Client: A lone tyrosine sits among the aliphatic and polar residues of this site on the co-chaperonin GroES, and I have a nanobody design aimed at it.

The target is: MNIKPLADRVLILPAPAEEKTIGGIIIPDTAKEKPLKGEVVAVGHGTKDEEMVLKVGDTVLYGKYAGTELEVEGTKYLIMRQSDVLAILG

The starting binder is: QVQLVESGGSLVQPGGSLRLSCAASGRLSSNGSMGWFRQAPGKEREFVAAILLSIGATNYADSAKGRFTLSRDNTKNTVYLQMNSLKPDDTAVYYCAARQDPSLKPPPSLFEYWGQGTQVTVSS

Computed backbone of the complex, before any changes:
Amino acid sequence: MNIKPLADRVLILPAPAEEKTIGGIIIPDTAKEKPLKGEVVAVGHGTKDEEMVLKVGDTVLYGKYAGTELEVEGTKYLIMRQSDVLAILG
Amino acid sequence: QVQLVESGGSLVQPGGSLRLSCAASGRLSSNGSMGWFRQAPGKEREFVAAILLSIGATNYADSAKGRFTLSRDNTKNTVYLQMNSLKPDDTAVYYCAARQDPSLKPPPSLFEYWGQGTQVTVSS
Repeated sequence: MNIKPLADRVLILPAPAEEKTIGGIIIPDTAKEKPLKGEVVAVGHGTKDEEMVLKVGDTVLYGKYAGTELEVEGTKYLIMRQSDVLAILG
Repeated sequence: QVQLVESGGSLVQPGGSLRLSCAASGRLSSNGSMGWFRQAPGKEREFVAAILLSIGATNYADSAKGRFTLSRDNTKNTVYLQMNSLKPDDTAVYYCAARQDPSLKPPPSLFEYWGQGTQVTVSS
């Protein structure tokens, strides 16, 4: 399967979340306001009004509720608009 | 625990085409990535291209864009680098590389497994 984002969309591979345990029970990070990290793995061509500035390989910061989830062979990806990405980390 | 075997390196004329293959054996994750680097004499190993095996997403160095195409076979154990419009500057030993995690980042230090290399020579 080949996935190519359209227009101003990008495909993000989320970084693994850090988990902490209390008494041997995994407690997921519940801070929904905390931004998440990911790697850009595909980019669209942009639009007339939104030039594509993200590049494949960029590490980015995005909001927890950004994008639409896609799962392929056990790996979860996100498709979102470039404007939903908060920052390039670098 | 992963072995990579390159093939297809040859002598070609400028403007010619060549297809390199890299076969992986051992336990490479279907969510991993494979790619190609090249090293000309006296130069550092340079990123050429990488592909995520599960979804076929690719990253190309600027020197490869528009001329080289990286693909994978249905088993995701073999990748192919189709090289068109070859130039003398493309002369190098081409190395296949792989990693277990799903990333397309270029630095060679991020790749865990390496082949022995295949020589590509572009000469008039």

Consultant: Every structure and binding outcome here is computed from predicted complexes, not measured. Numbering runs sequentially along each chain rather than following an antibody scheme.

Client: What does threonine 58 to valine do in the binder's CDR2?

Consultant: It is predicted to improve binding and becomes the running best. Either side chain only grazes target Val56. Nearby, binder Ile55 gains a backbone-to-backbone hydrogen bond with target Ile3, while binder Ser54 loses its bond to target Tyr77, so the benefit may be indirect.

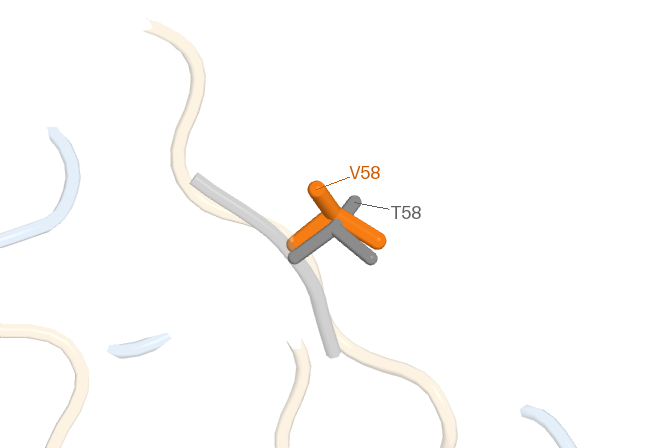
Threonine 58 to valine, with the old side chain gray and the new orange; target residues, blue in close-ups, are too distant to appear. Dashes in these pictures mark polar contacts in a single prediction; some don't hold up in repeat predictions, and the text doesn't count them.

Client: And isoleucine 55 to tryptophan with valine 58 to isoleucine, both in CDR2?

Consultant: Predicted affinity decreases sharply, and no reliable complex emerges. Ile55 nestles against target Ile3, Val72 and Tyr77, where tryptophan may be too bulky, though neither mutation is isolated.

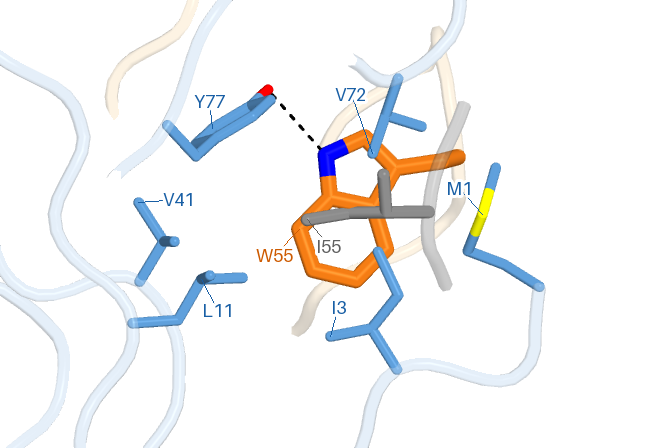
Isoleucine 55 to tryptophan, beside target Ile3, Val72 and Tyr77.

Client: What about leucine 52 to isoleucine in CDR2, with proline 107 to aspartate in CDR3?

Consultant: Predicted affinity increases greatly, and both join the running best. Position 52 still rests against target Val41, and 107 makes no lasting target contact either way. The contacts do not explain the gain or say which mutation supplies it.

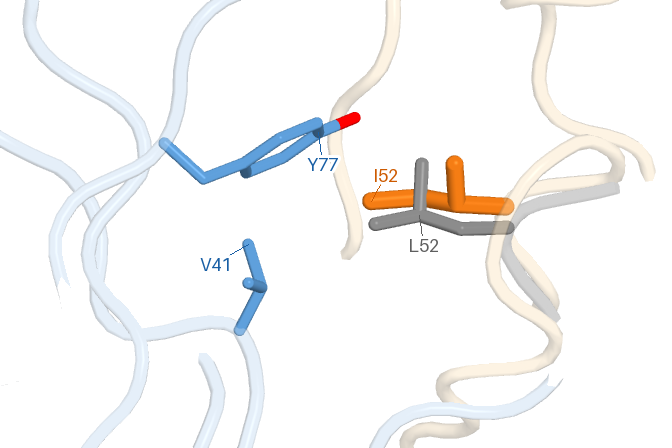
Leucine 52 to isoleucine, with target Val41 and Tyr77.

Client: Asparagine 31 to glutamine in CDR1, plus glycine 56 to aspartate in CDR2?

Consultant: This variant is predicted to impair binding. The longer Gln31 keeps the hydrogen bond to target Thr75 but loses contact with target Glu73. Position 56 still only brushes target Met1 and Asn2. Despite new contacts elsewhere, the binder's framework Arg72 loses its bonds to those two residues, and Ile55 its backbone bond to target Ile3.

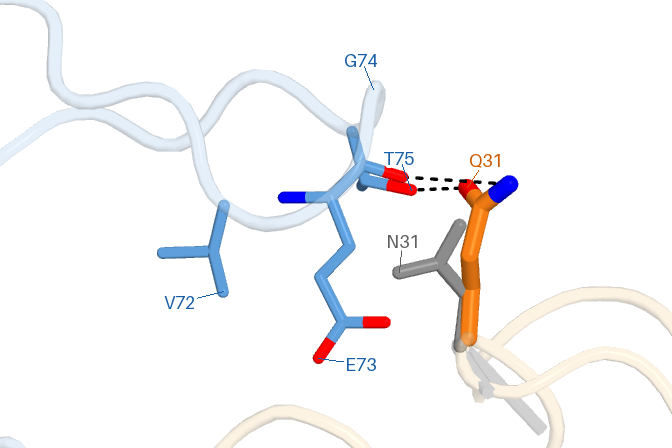
Asparagine 31 to glutamine, near target Glu73 and Thr75.

Client: How does isoleucine 55 to valine fare with serine 103 to asparagine in CDR3?

Consultant: Predicted affinity decreases steeply. Val55 keeps isoleucine's contacts, but Asn103 loses serine's hydrogen bond to target Glu39. Binder Leu104 also lets go of target Glu39 and Val56, and binder Lys105 of target Gly57. That suggests a disturbed CDR3, though the smaller valine may contribute.

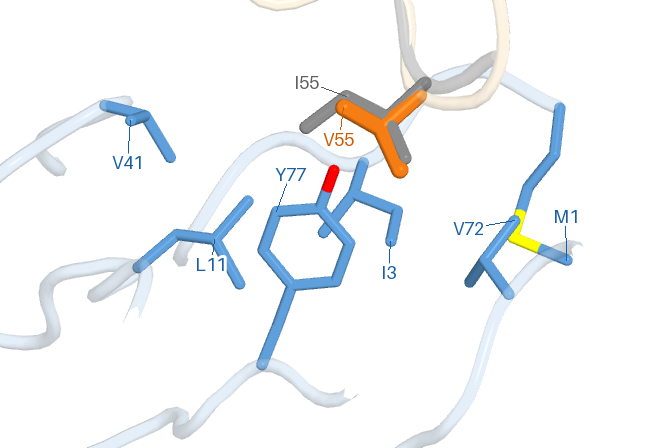
Isoleucine 55 to valine, among target Ile3, Val72 and Tyr77.

Client: Serine 54 to valine alone, in CDR2?

Consultant: It is predicted to impair binding. Valine keeps serine's contact with target Glu73 and adds target Val72, but binder Asn31 stops packing against Glu73. The added hydrophobic contact apparently does not make up for the change.

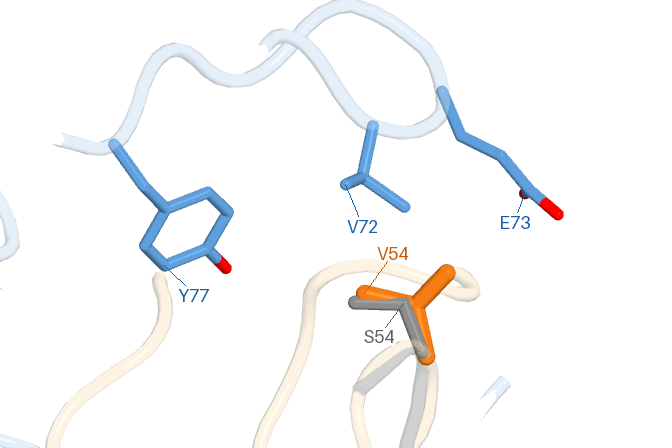
Serine 54 to valine, with target Val72, Glu73 and Tyr77.

Client: What of isoleucine 55 to threonine with serine 103 to histidine?

Consultant: Predicted affinity decreases greatly, with no dependable placement of the binder. Threonine brings a hydroxyl to a hydrophobic patch, and histidine may not fit where serine bonds to target Glu39. Either could be responsible.

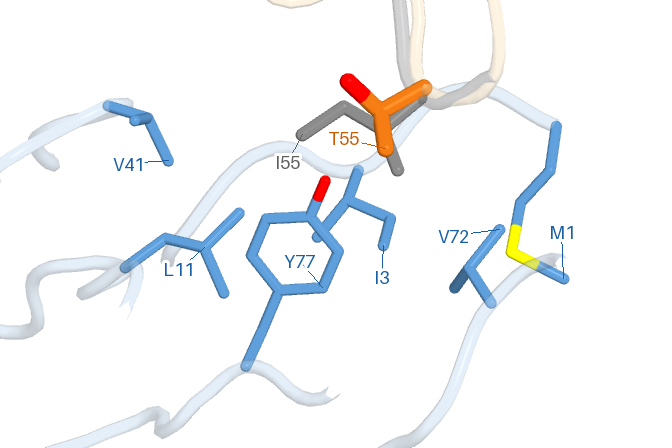
Isoleucine 55 to threonine, overlaid on the earlier design's pose, near target Ile3, Val72 and Tyr77.

Client: And isoleucine 55 to tyrosine by itself?

Consultant: That is predicted to impair binding severely. This mutation alone leaves no trustworthy pose, suggesting that the space between target Ile3, Val72 and Tyr77 suits a compact aliphatic group better than a large ring.

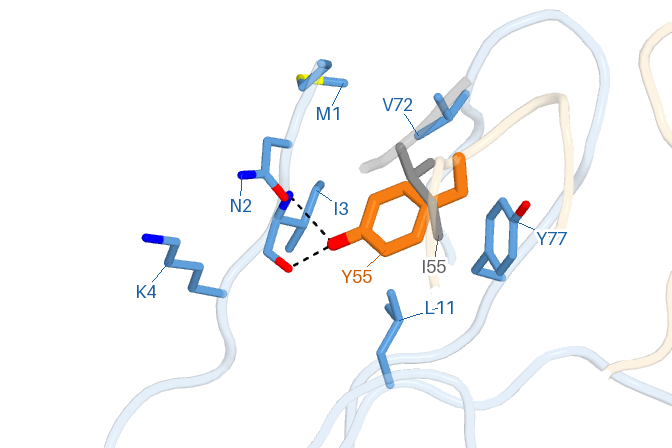
Isoleucine 55 to tyrosine, beside target Ile3, Leu11, Val72 and Tyr77.

Client: In CDR3, what about proline 102 to valine with lysine 105 to arginine?

Consultant: Predicted affinity decreases sharply. Val102 still touches target Leu13. Arg105 retains target Glu39 but loses lysine's hydrogen bonds to target Thr59 and the Gly57 backbone. The broader guanidinium may fit poorly despite its matching charge, and losing proline's rigidity could also matter.

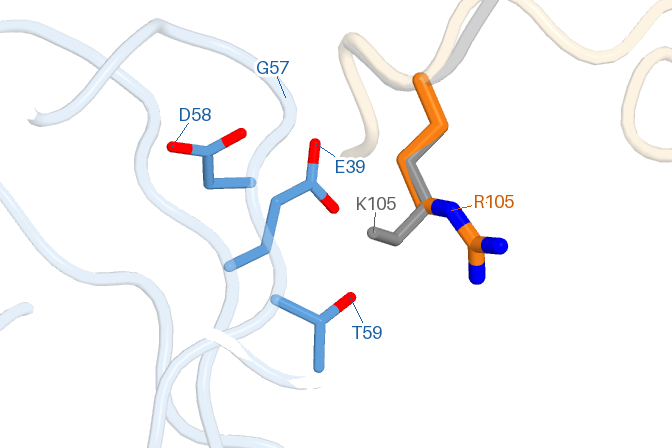
Lysine 105 to arginine, with target Glu39, Gly57 and Thr59.

Client: Asparagine 59 to valine, in CDR2?

Consultant: This is predicted to impair binding greatly. Both residues lie against target Val56, so the contacts leave the loss unexplained. A hydrophobic neighbor does not guarantee that a hydrophobic replacement helps.

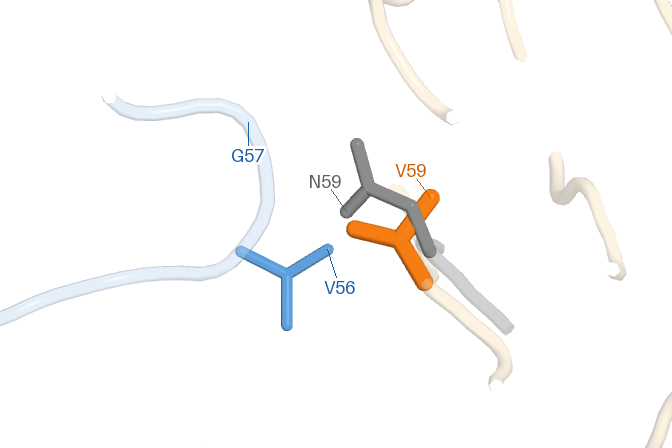
Asparagine 59 to valine, near target Val56 and Gly57.

Client: How about serine 33 to threonine in CDR1, with serine 54 to histidine?

Consultant: Predicted affinity increases, making this variant the running best. His54 trades serine's contact with target Glu73 for packing against target Val72, Thr75 and Tyr77, and hydrogen bonds to that tyrosine. Binder Asn31 loses its hold on Glu73. Unlike valine, histidine offers both a flat ring and polar nitrogens, which may explain the gain. Thr33, like the serine before it, has no persistent target contact, but its contribution cannot be excluded.

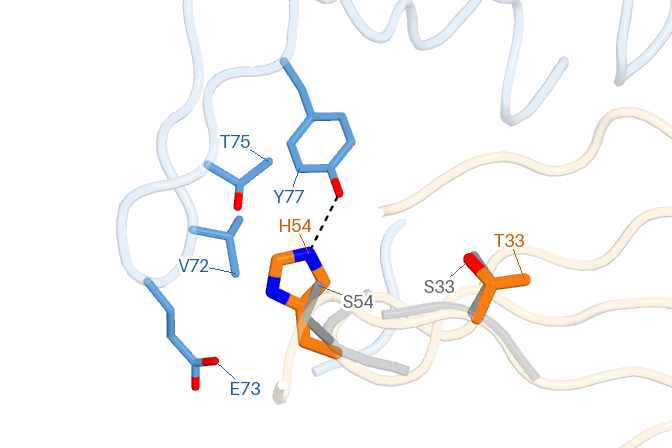
Serine 54 to histidine and serine 33 to threonine, with target Val72, Glu73, Thr75 and Tyr77.

Client: Proline 102 to tyrosine with serine 103 to arginine?

Consultant: The pair is predicted to impair binding severely, leaving no convincing pose. Large side chains may crowd the stretch where proline meets target Leu13 and serine bonds to target Glu39.

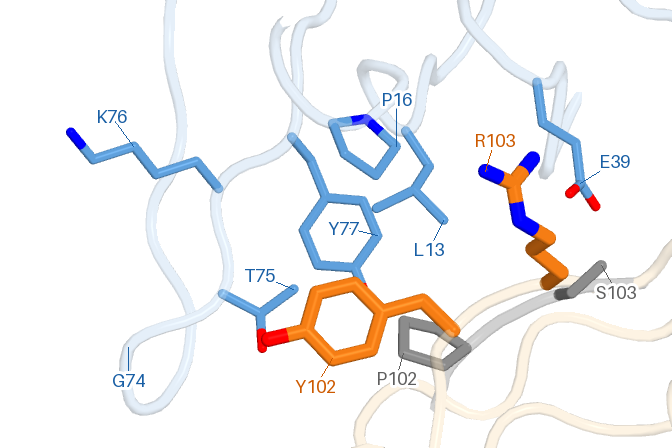
Proline 102 to tyrosine and serine 103 to arginine, overlaid on the earlier design's pose, near target Leu13 and Glu39.

Client: Glutamate 112 to aspartate, in CDR3?

Consultant: Predicted affinity is essentially unchanged, so the running best stands. Neither acidic side chain steadily engages the target.

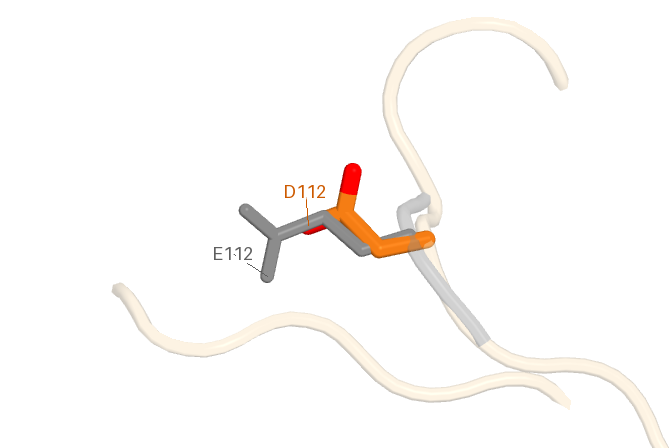
Glutamate 112 to aspartate, with no target residue close enough to draw.

Client: What about isoleucine 52 to valine with isoleucine 55 to methionine?

Consultant: Predicted affinity decreases greatly, and the binder has no reliable placement. Valine may reach target Val41 less well, while flexible methionine may fill the patch by target Ile3 less snugly. Their effects cannot be separated.

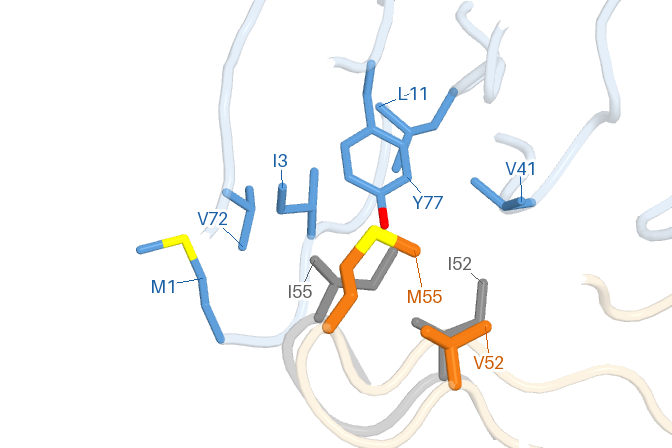
Isoleucine 55 to methionine and isoleucine 52 to valine, with target Ile3, Val41, Val72 and Tyr77.

Client: Phenylalanine 111 to tyrosine, in CDR3?

Consultant: Predicted binding stays about level, and the mutation is not kept. With or without the hydroxyl, the ring has no stable target contact.

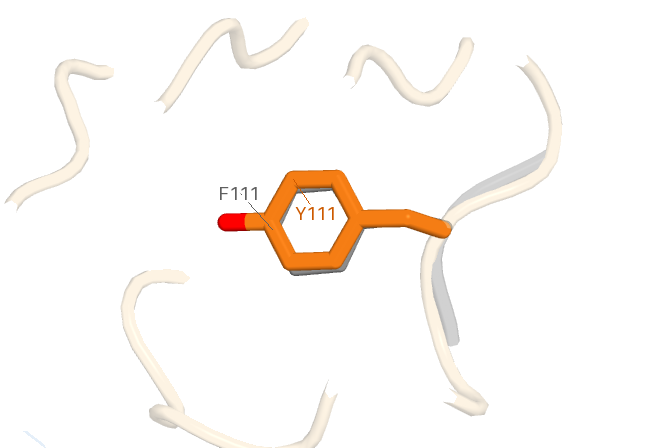
Phenylalanine 111 to tyrosine, with no target residue near enough to show.

Client: And leucine 104 to phenylalanine, in the same loop?

Consultant: It is predicted to impair binding greatly. Phenylalanine preserves the backbone bond to target Glu39 and the packing against target Val41 and Val56. However, binder Lys105 loses its packing against Glu39 and its bond to the target's Gly57 backbone, so the larger ring may displace its neighbor.

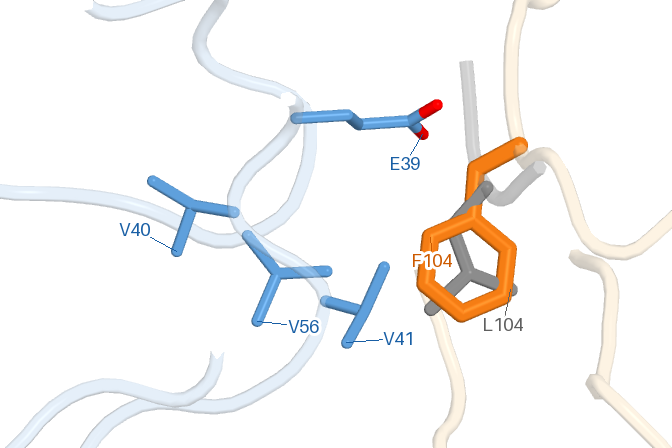
Leucine 104 to phenylalanine, beside target Glu39, Val41 and Val56.

Client: Which design comes out best overall?

Consultant: The one carrying serine 33 to threonine, leucine 52 to isoleucine, serine 54 to histidine, threonine 58 to valine and proline 107 to aspartate. Its predicted affinity is far above the start's, and its interface is modelled with confidence.

Its sequence is: QVQLVESGGSLVQPGGSLRLSCAASGRLSSNGTMGWFRQAPGKEREFVAAIILHIGAVNYADSAKGRFTLSRDNTKNTVYLQMNSLKPDDTAVYYCAARQDPSLKPDPSLFEYWGQGTQVTVSS

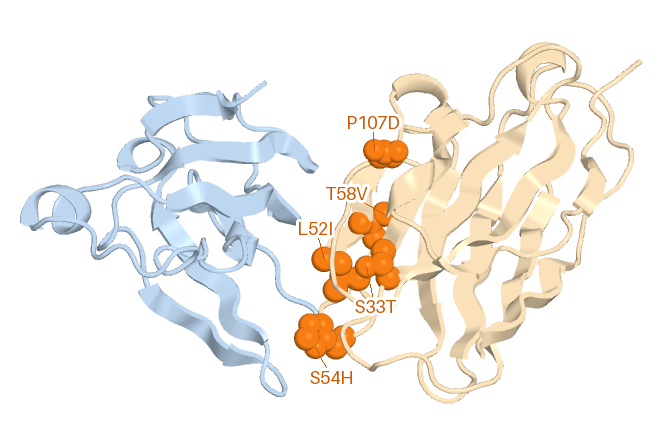
The whole final complex, target pale blue and binder pale orange, with side chains that differ from the start as orange spheres.

Client: So what does this target want from a binder?

Consultant: In CDR2, the predictions favor Ile55 against target Ile3, Val72 and Tyr77, with a backbone bond to Ile3, and Asn59 beside target Val56. They also favor Ile52 on target Val41 and a hydrogen-bonding ring, His54, at Tyr77, though each arrives with a second mutation. Binder Ser30, Asn31 and Arg72 add polar bonds to target Glu73, Thr75 and the N-terminus, respectively.

In CDR3, they favor Pro102 on target Leu13, small polar Ser103 at target Glu39, aliphatic Leu104 over target Val41 and Val56, and Lys105 reaching target Gly57 and Thr59. They argue against adding bulk along this stretch, placing valine at binder position 54 or 59, or replacing Ile55, most clearly with a large aromatic.